Target, cyanophycinase from the Bacteroidota/Chlorobiota group: MNPSFRFLPLLLLSLLLAAPATAQDDRPTDSQVLFIISEVRPGTKNVGLIWGGDVADRDARMKSLARIAANLGMTLYLAEINTLTDLAEQYRRLTRQHGVEVLWVVDPGKTLDTPQGQRFLIESATKSRVPLVAPAATWVRAGAPLTVQKRDGSIQLAVNEAAAQATSLTIPEKYSATAEVLASN

Starting binder: SDKIFVFENPDGATIIVREDDDGKLRLLKELDDDGDDVDVDVDDDDVEDYINERGFEPTHEFDEE

Predicted complex (target, then binder):
Amino acid sequence: MNPSFRFLPLLLLSLLLAAPATAQDDRPTDSQVLFIISEVRPGTKNVGLIWGGDVADRDARMKSLARIAANLGMTLYLAEINTLTDLAEQYRRLTRQHGVEVLWVVDPGKTLDTPQGQRFLIESATKSRVPLVAPAATWVRAGAPLTVQKRDGSIQLAVNEAAAQATSLTIPEKYSATAEVLASN
Amino acid sequence: SDKIFVFENPDGATIIVREDDDGKLRLLKELDDDGDDVDVDVDDDDVEDYINERGFEPTHEFDEE
């Protein structure tokens, strides 16, 4: 038997292992998050996107996000945070200069996924009365009003009810019925 | 390591100040209440007085890496 036949089955198995398991169940799509923003804060026109660190494929993803947002009647403003030093400046530009009504931490990277970055964004957004869509449930336990997550293939909100009320969010019944309700630490 | 402080004042202005290991202050940036850059020329030795005279209060601090 030719030894080359042994490699063909392994290549097919590698393709099967790469395709089905990793793409479908990990997190919500950008379209799903933007649609949820339009539902939890109806009439939102200006959304601030916060990206920490070095995020691959940002230009292509931002172009897709802008198209989705336009279909929902929203304008997106990007803040790329490379260091904590410029975080306060970029936050003020989003909330004061651009008048963003919702903030979304799209990808905190290593820079913002720190106690200092997390605390700054949560406290500042609460003080400004601007809802913050967090990147993970751990931020919700730290005082962010909500994050969008996937549970068993379905979209679920994790919600801090006190923080949501403080930033004038209304969680529609279709999300609140299955929401994970978290309290601040 | 250096520390970064964020201050706000009652007029809605924001300043960002660096403190080195010796406690020396440097004003890095000022933003007005609209979030626009303000041209400031404050000598390092005058930063503490500037903070006090403008009514700036600290809101956050970071350790600079």

Every structure and outcome described here was predicted, and none rests on a binding measurement.

## Design 1: His60Tyr

Set against the starting binder, the His60Tyr variant was predicted to bind less well. The mutation put a larger aromatic ring on the binder's fourth strand. Neither version could be placed reliably on the target, so no contact explained the loss.

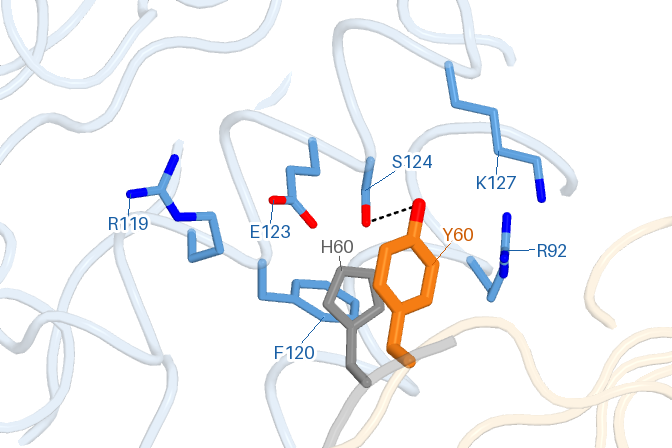
His60Tyr near target Arg119, Phe120 and Glu123, with the old side chain in gray, the new one in orange and target residues in blue. Each close-up shows one of several predicted models, with close polar atoms joined by dashes; a bond that most other predictions lack is treated as absent in the text.

## Design 2: Asp63Leu

Between the parent, still the starting binder, and the Asp63Leu variant, the prediction favored neither. Trading an acid for a hydrophobic side chain on the fourth strand left the binding mode unresolved, and the mutation was not kept.

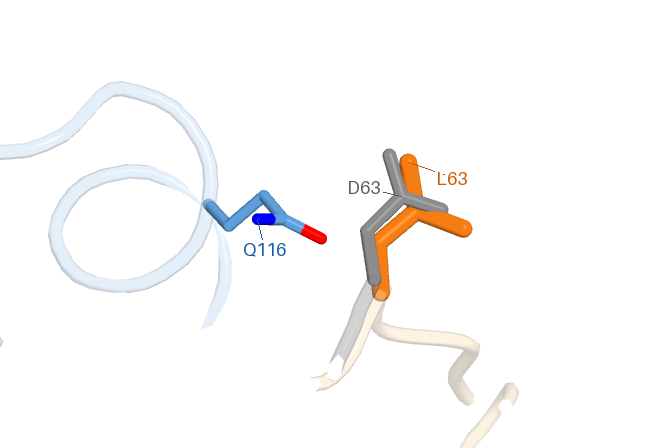
Asp63Leu near target Gln116.

## Design 3: Glu8Asp, Gly12Glu, Gly35Tyr

The computed outcome of Glu8Asp, Gly12Glu and Gly35Tyr was a loss of binding. They shortened an acid on the binder's first strand and replaced glycines in the second strand and a loop. Losing glycine can strain a backbone, but with no dependable model of the complex, the cause remained open.

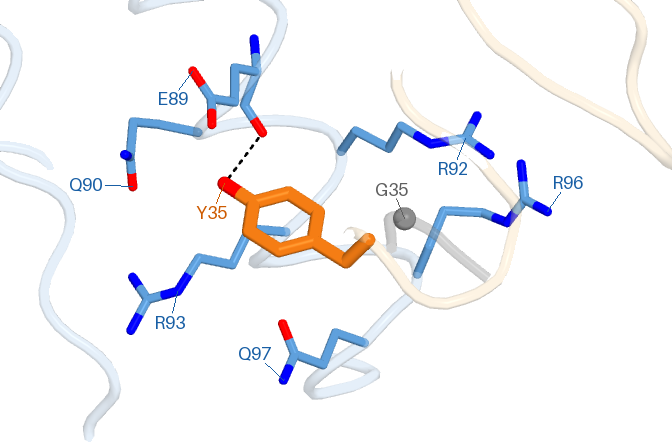
Gly35Tyr near target Arg92, Arg93, Arg96 and Gln97.

## Design 4: Glu8Met, Glu64Arg

Introduced into the parent, Glu8Met and Glu64Arg loosened predicted binding. One removed a negative charge from the binder's first strand, and the other reversed a charge near its C-terminus. The placement stayed uncertain, and this design alone could not separate their effects.

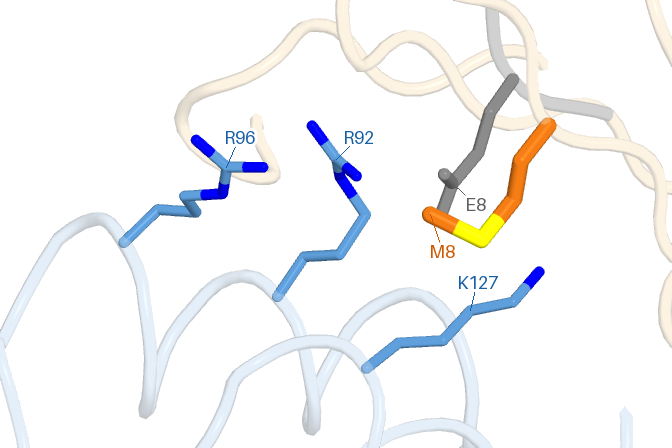
Glu8Met near target Arg92, Arg96 and Lys127.

## Design 5: Glu64Arg

With Glu64Arg alone, the binder was expected to bind about as well as before. It still had no settled position on the target, and the parent was retained. The tolerance of this charge reversal suggested that Glu8Met had caused the previous loss.

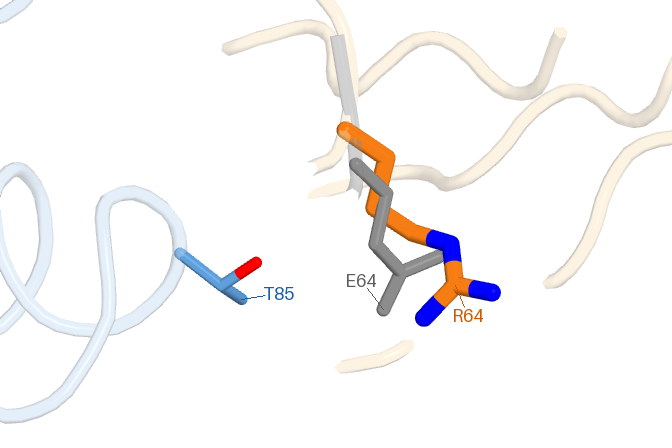
Glu64Arg near target Thr85.

## Design 6: Phe62Leu

Given Phe62Leu, the model expected diminished binding. Leucine kept this fourth-strand position hydrophobic but gave up the broad, flat ring. That surface may have mattered, although neither complex was defined well enough to show a lost contact.

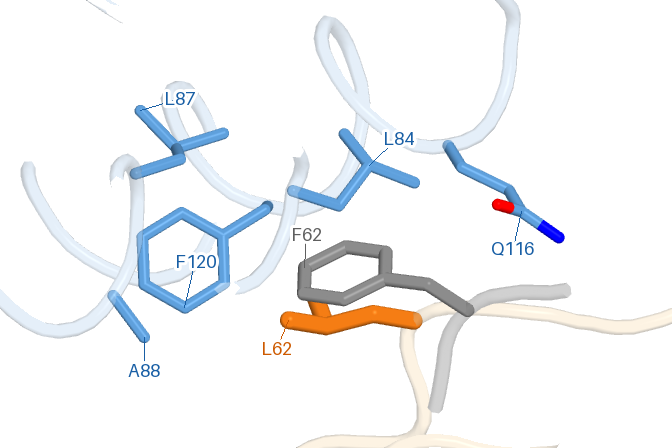
Phe62Leu near target Leu84, Ala88, Gln116 and Phe120.

## Design 7: Asp36Arg, His60Trp

Compared with the parent, the variant carrying Asp36Arg and His60Trp showed superior predicted binding. For the first time, the binder took up a well-defined position, against a helical surface of the target. Its loop residue Arg36 rested against target Gln97, while Trp60 lay against target Arg119, Phe120 and Glu123.

An indole can cover both an aromatic neighbor and the aliphatic stems of charged side chains. Since tyrosine had fared worse here, any benefit probably required more than aromatic character. Neither mutation was tested alone, and both were carried forward in the new parent.

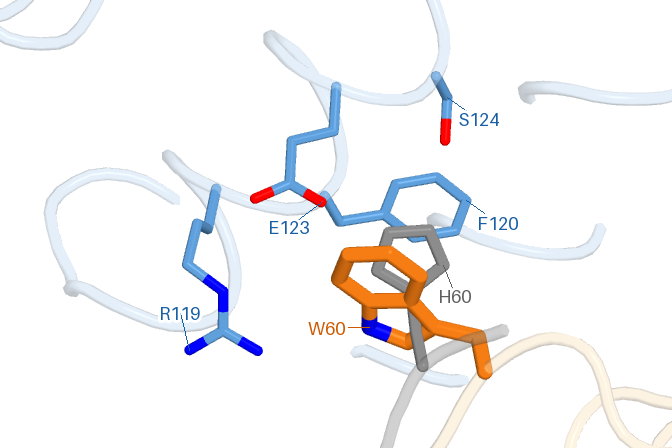
His60Trp with target Arg119, Phe120, Glu123 and Ser124.

## Design 8: Ile16Phe

Of the new parent and its Ile16Phe variant, the parent was the better predicted binder. On the binder's second strand, both side chains touched target Thr85, Ala88 and Glu89, so the ring found no new partner. Meanwhile, binder Phe62 lost contact with target Gln116 and met Ala88. The extra bulk seemed to have disturbed a fit that isoleucine already satisfied.

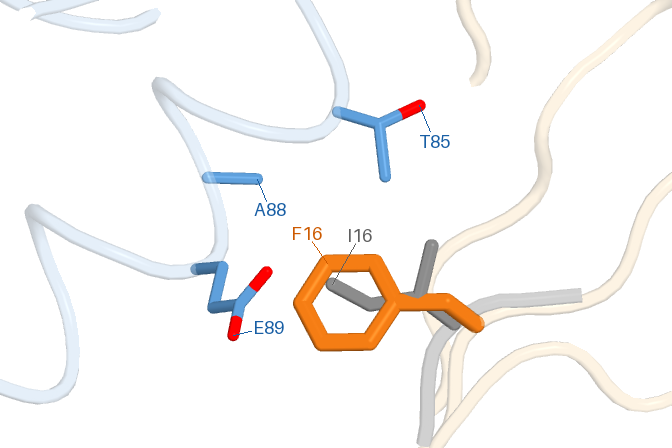
Ile16Phe with target Thr85, Ala88 and Glu89.

## Design 9: Leu31Glu, Gly35Glu, Phe62Glu

The modelled result of Leu31Glu, Gly35Glu and Phe62Glu was a large loss of binding, and the defined placement disappeared. In the parent, Leu31 on the third strand had leaned on target Glu89 and Arg92, and Phe62 had covered target Leu84, Gln116 and Phe120. Binder Gly35 had grazed target Arg92, Arg93, Arg96 and Gln97.

The nearby arginines did not rescue the added acids. Replacing hydrophobic contacts with charges that are costly to bury was a plausible cause, though no single mutation could be blamed.

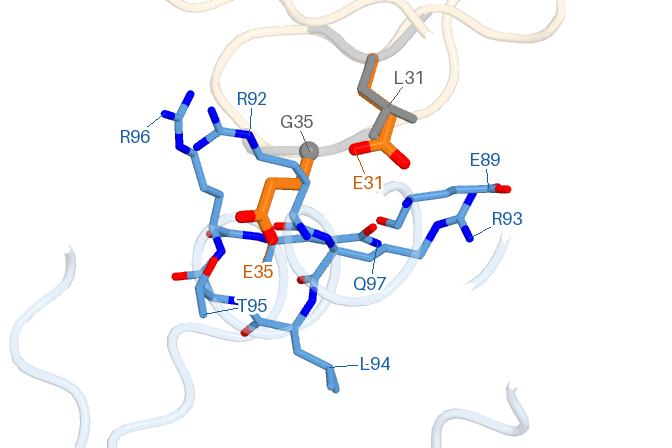
Leu31Glu and Gly35Glu, laid onto the parent's pose, near target Glu89, Arg92, Arg93, Arg96 and Gln97.

## Design 10: Ile4Leu

Engineered into the parent, Ile4Leu tightened predicted binding. Isoleucine on the binder's first strand had only brushed target Thr85, whereas leucine settled against both Thr85 and Leu84. Moving the branch point one carbon outward apparently improved the hydrophobic fit without adding bulk. This design became the parent.

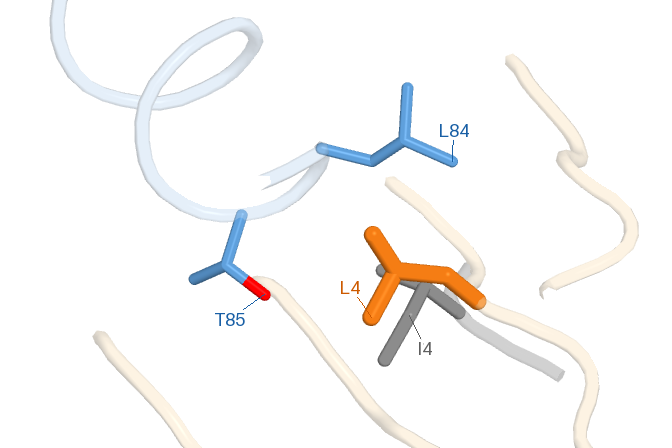
Ile4Leu with target Leu84 and Thr85.

## Design 11: Gly12Trp

With Gly12Trp, the binder ended up binding worse in the prediction. Gly12, on its second strand, had made a backbone hydrogen bond to target Arg92. Tryptophan lost that bond and made only glancing contact with target Arg96. Glycine probably allowed a close approach or backbone shape that the large side chain prevented.

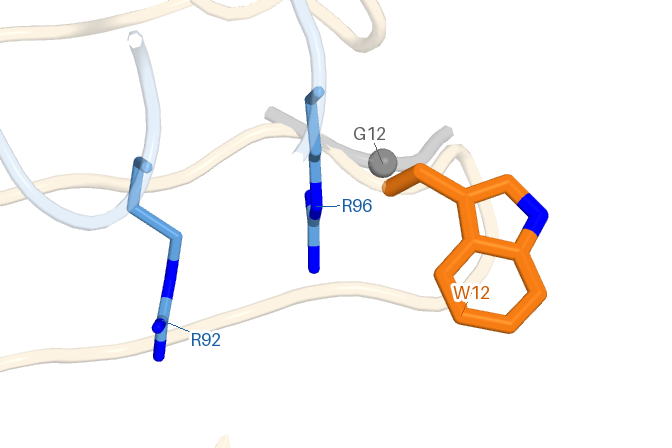
Gly12Trp with target Arg92 and Arg96.

## Design 12: Ala13Asp, Leu31Gln, Phe62Asn

For Ala13Asp, Leu31Gln and Phe62Asn together, the model expected sharply diminished binding, and it no longer placed the binder reliably. Binder Ala13 had lightly touched target Arg92, while Leu31 and Phe62 had supplied hydrophobic packing. Neutral amides at those two positions did not preserve the interface any more than acids had. This pointed to a need for nonpolar surface, although Ala13Asp could also have contributed.

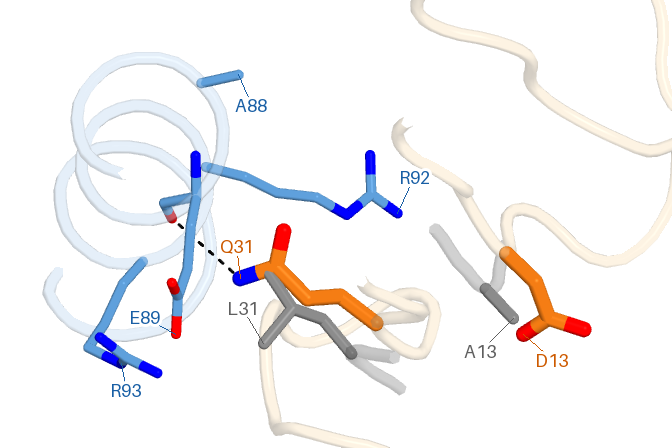
Leu31Gln and Ala13Asp near target Ala88, Glu89, Arg92 and Arg93.

## Design 13: Ile16Pro, Asp33Leu

Set against the parent, the variant with Ile16Pro and Asp33Leu was far inferior in computed binding. With no stable placement left, binder Ile16's packing and the backbone hydrogen bond from binder loop residue Asp33 to target Arg96 could no longer be seen. Proline lacks the amide hydrogen used in strand pairing and may have distorted the sheet, but its effect was not isolated.

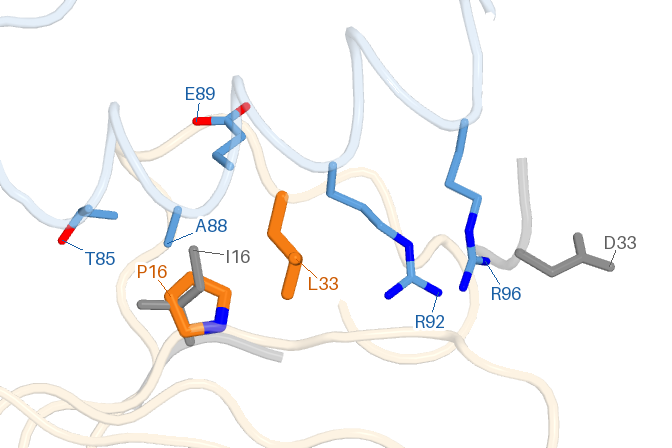
Ile16Pro and Asp33Leu, laid onto the parent's pose, near target Thr85, Ala88, Glu89, Arg92 and Arg96.

## Design 14: Gly35Trp

Between the parent and the Gly35Trp variant, the prediction favored the parent by a wide margin. This one mutation left the binding mode unresolved. Glycine had let the binder's loop skim target Arg92, Arg93, Arg96 and Gln97, so there was probably too little room or backbone freedom for tryptophan. The earlier losses in combinations containing tyrosine or glutamate here fitted that reading.

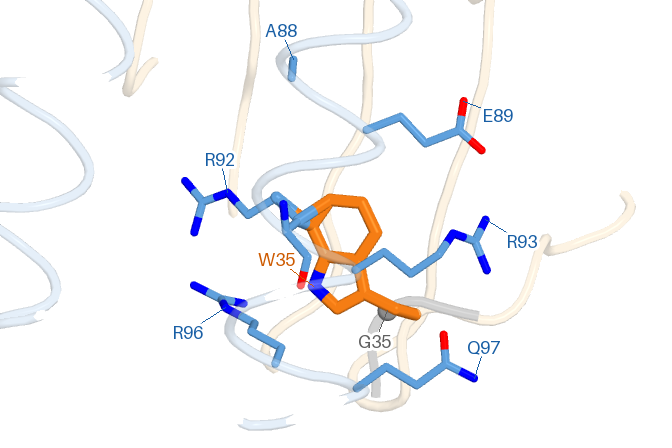
Gly35Trp near target Arg92, Arg93, Arg96 and Gln97.

## Design 15: Asp33Glu, Glu61Ala, Asp63Tyr

The predicted outcome of Asp33Glu, Glu61Ala and Asp63Tyr was a steep drop in binding. Yet binder positions 33 and 63 kept their backbone hydrogen bonds to target Arg96 and Gln116, respectively. Only the faint contact between binder Glu61 and target Gln116 vanished. So small a change in contacts did not explain the size of the loss.

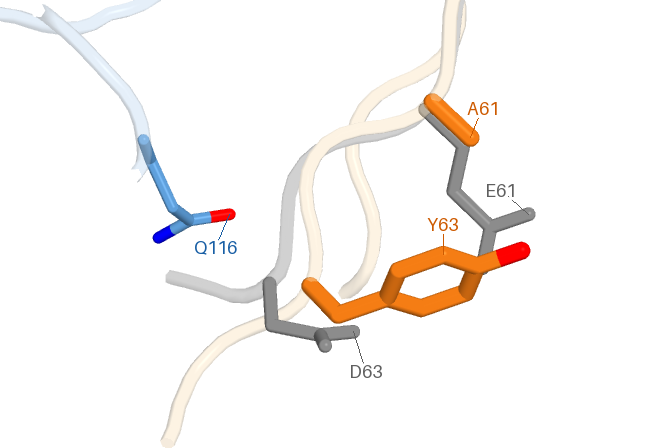
Asp63Tyr and Glu61Ala near target Gln116.

## Design 16: Thr14Trp, Glu19Lys, Asp34Asn

Added to the parent, Thr14Trp, Glu19Lys and Asp34Asn greatly tightened predicted binding. Thr14, on the binder's second strand, had touched and hydrogen-bonded to target Arg92. Tryptophan gave up the bond but kept the contact and spread onto target Ala88, Tyr91 and Phe120. Alanine's small size plausibly left room for the indole to reach the two aromatic residues.

Binder position 19 had no persistent target contact before or after, and position 34 kept its backbone-to-backbone hydrogen bond with target Gln97. Trp14 offered the clearest structural explanation, but the other two mutations made the binder less negative and may have helped. All three were kept.

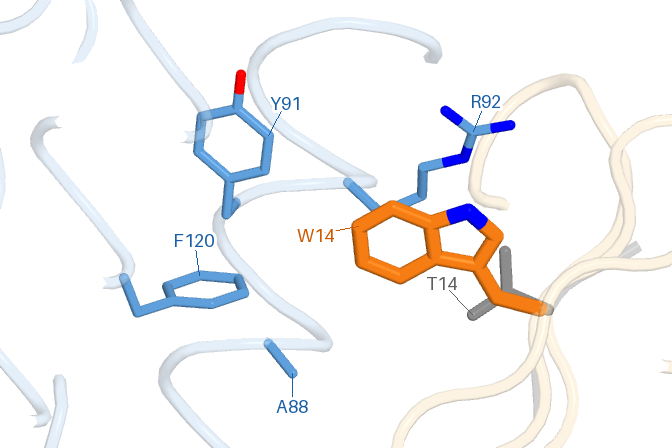
Thr14Trp with target Ala88, Tyr91, Arg92 and Phe120.

## What the predictions favored

Design 16 was the best overall, with a confidently modelled interface and far stronger predicted binding than the start. It carried Ile4Leu, Thr14Trp, Glu19Lys, Asp34Asn, Asp36Arg and His60Trp.

Final binder: SDKLFVFENPDGAWIIVRKDDDGKLRLLKELDDNGRDVDVDVDDDDVEDYINERGFEPTWEFDEE

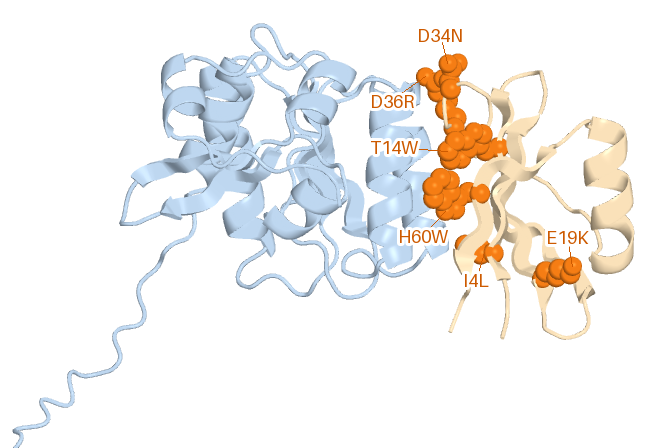
The whole final complex, with the target in pale blue, the binder in pale orange and side chains that differ from the start as orange spheres.

The predictions favored a sheet that laid nonpolar side chains across the target's helices. Binder Trp14, Trp60 and Phe62 all met target Phe120, and large aromatics suited those positions, though tyrosine did not serve at 60. Aliphatic residues suited binder positions 4, 16 and 31, along target Leu84, Thr85, Ala88, Glu89 and Arg92. Shape mattered there: leucine outperformed isoleucine at 4, and isoleucine outperformed phenylalanine at 16.

Polar contacts completed the modelled interface. Binder Glu8, Lys29 and Asp37 formed salt bridges with target Arg92, Glu89 and Arg93, respectively, although Asp37 also sat near the like charge of target Glu89. Binder Arg36 lay against target Gln97, and the backbone at binder positions 12, 33, 34 and 63 hydrogen-bonded to target Arg92, Arg96, Gln97 and Gln116, in that order.

The predictions argued most directly for keeping glycine at binder positions 12 and 35 and avoiding extra bulk at 16. On evidence from combined mutations, they also disfavored removing the acid at 8, placing proline at 16, and putting polar or acidic side chains at 31 and 62.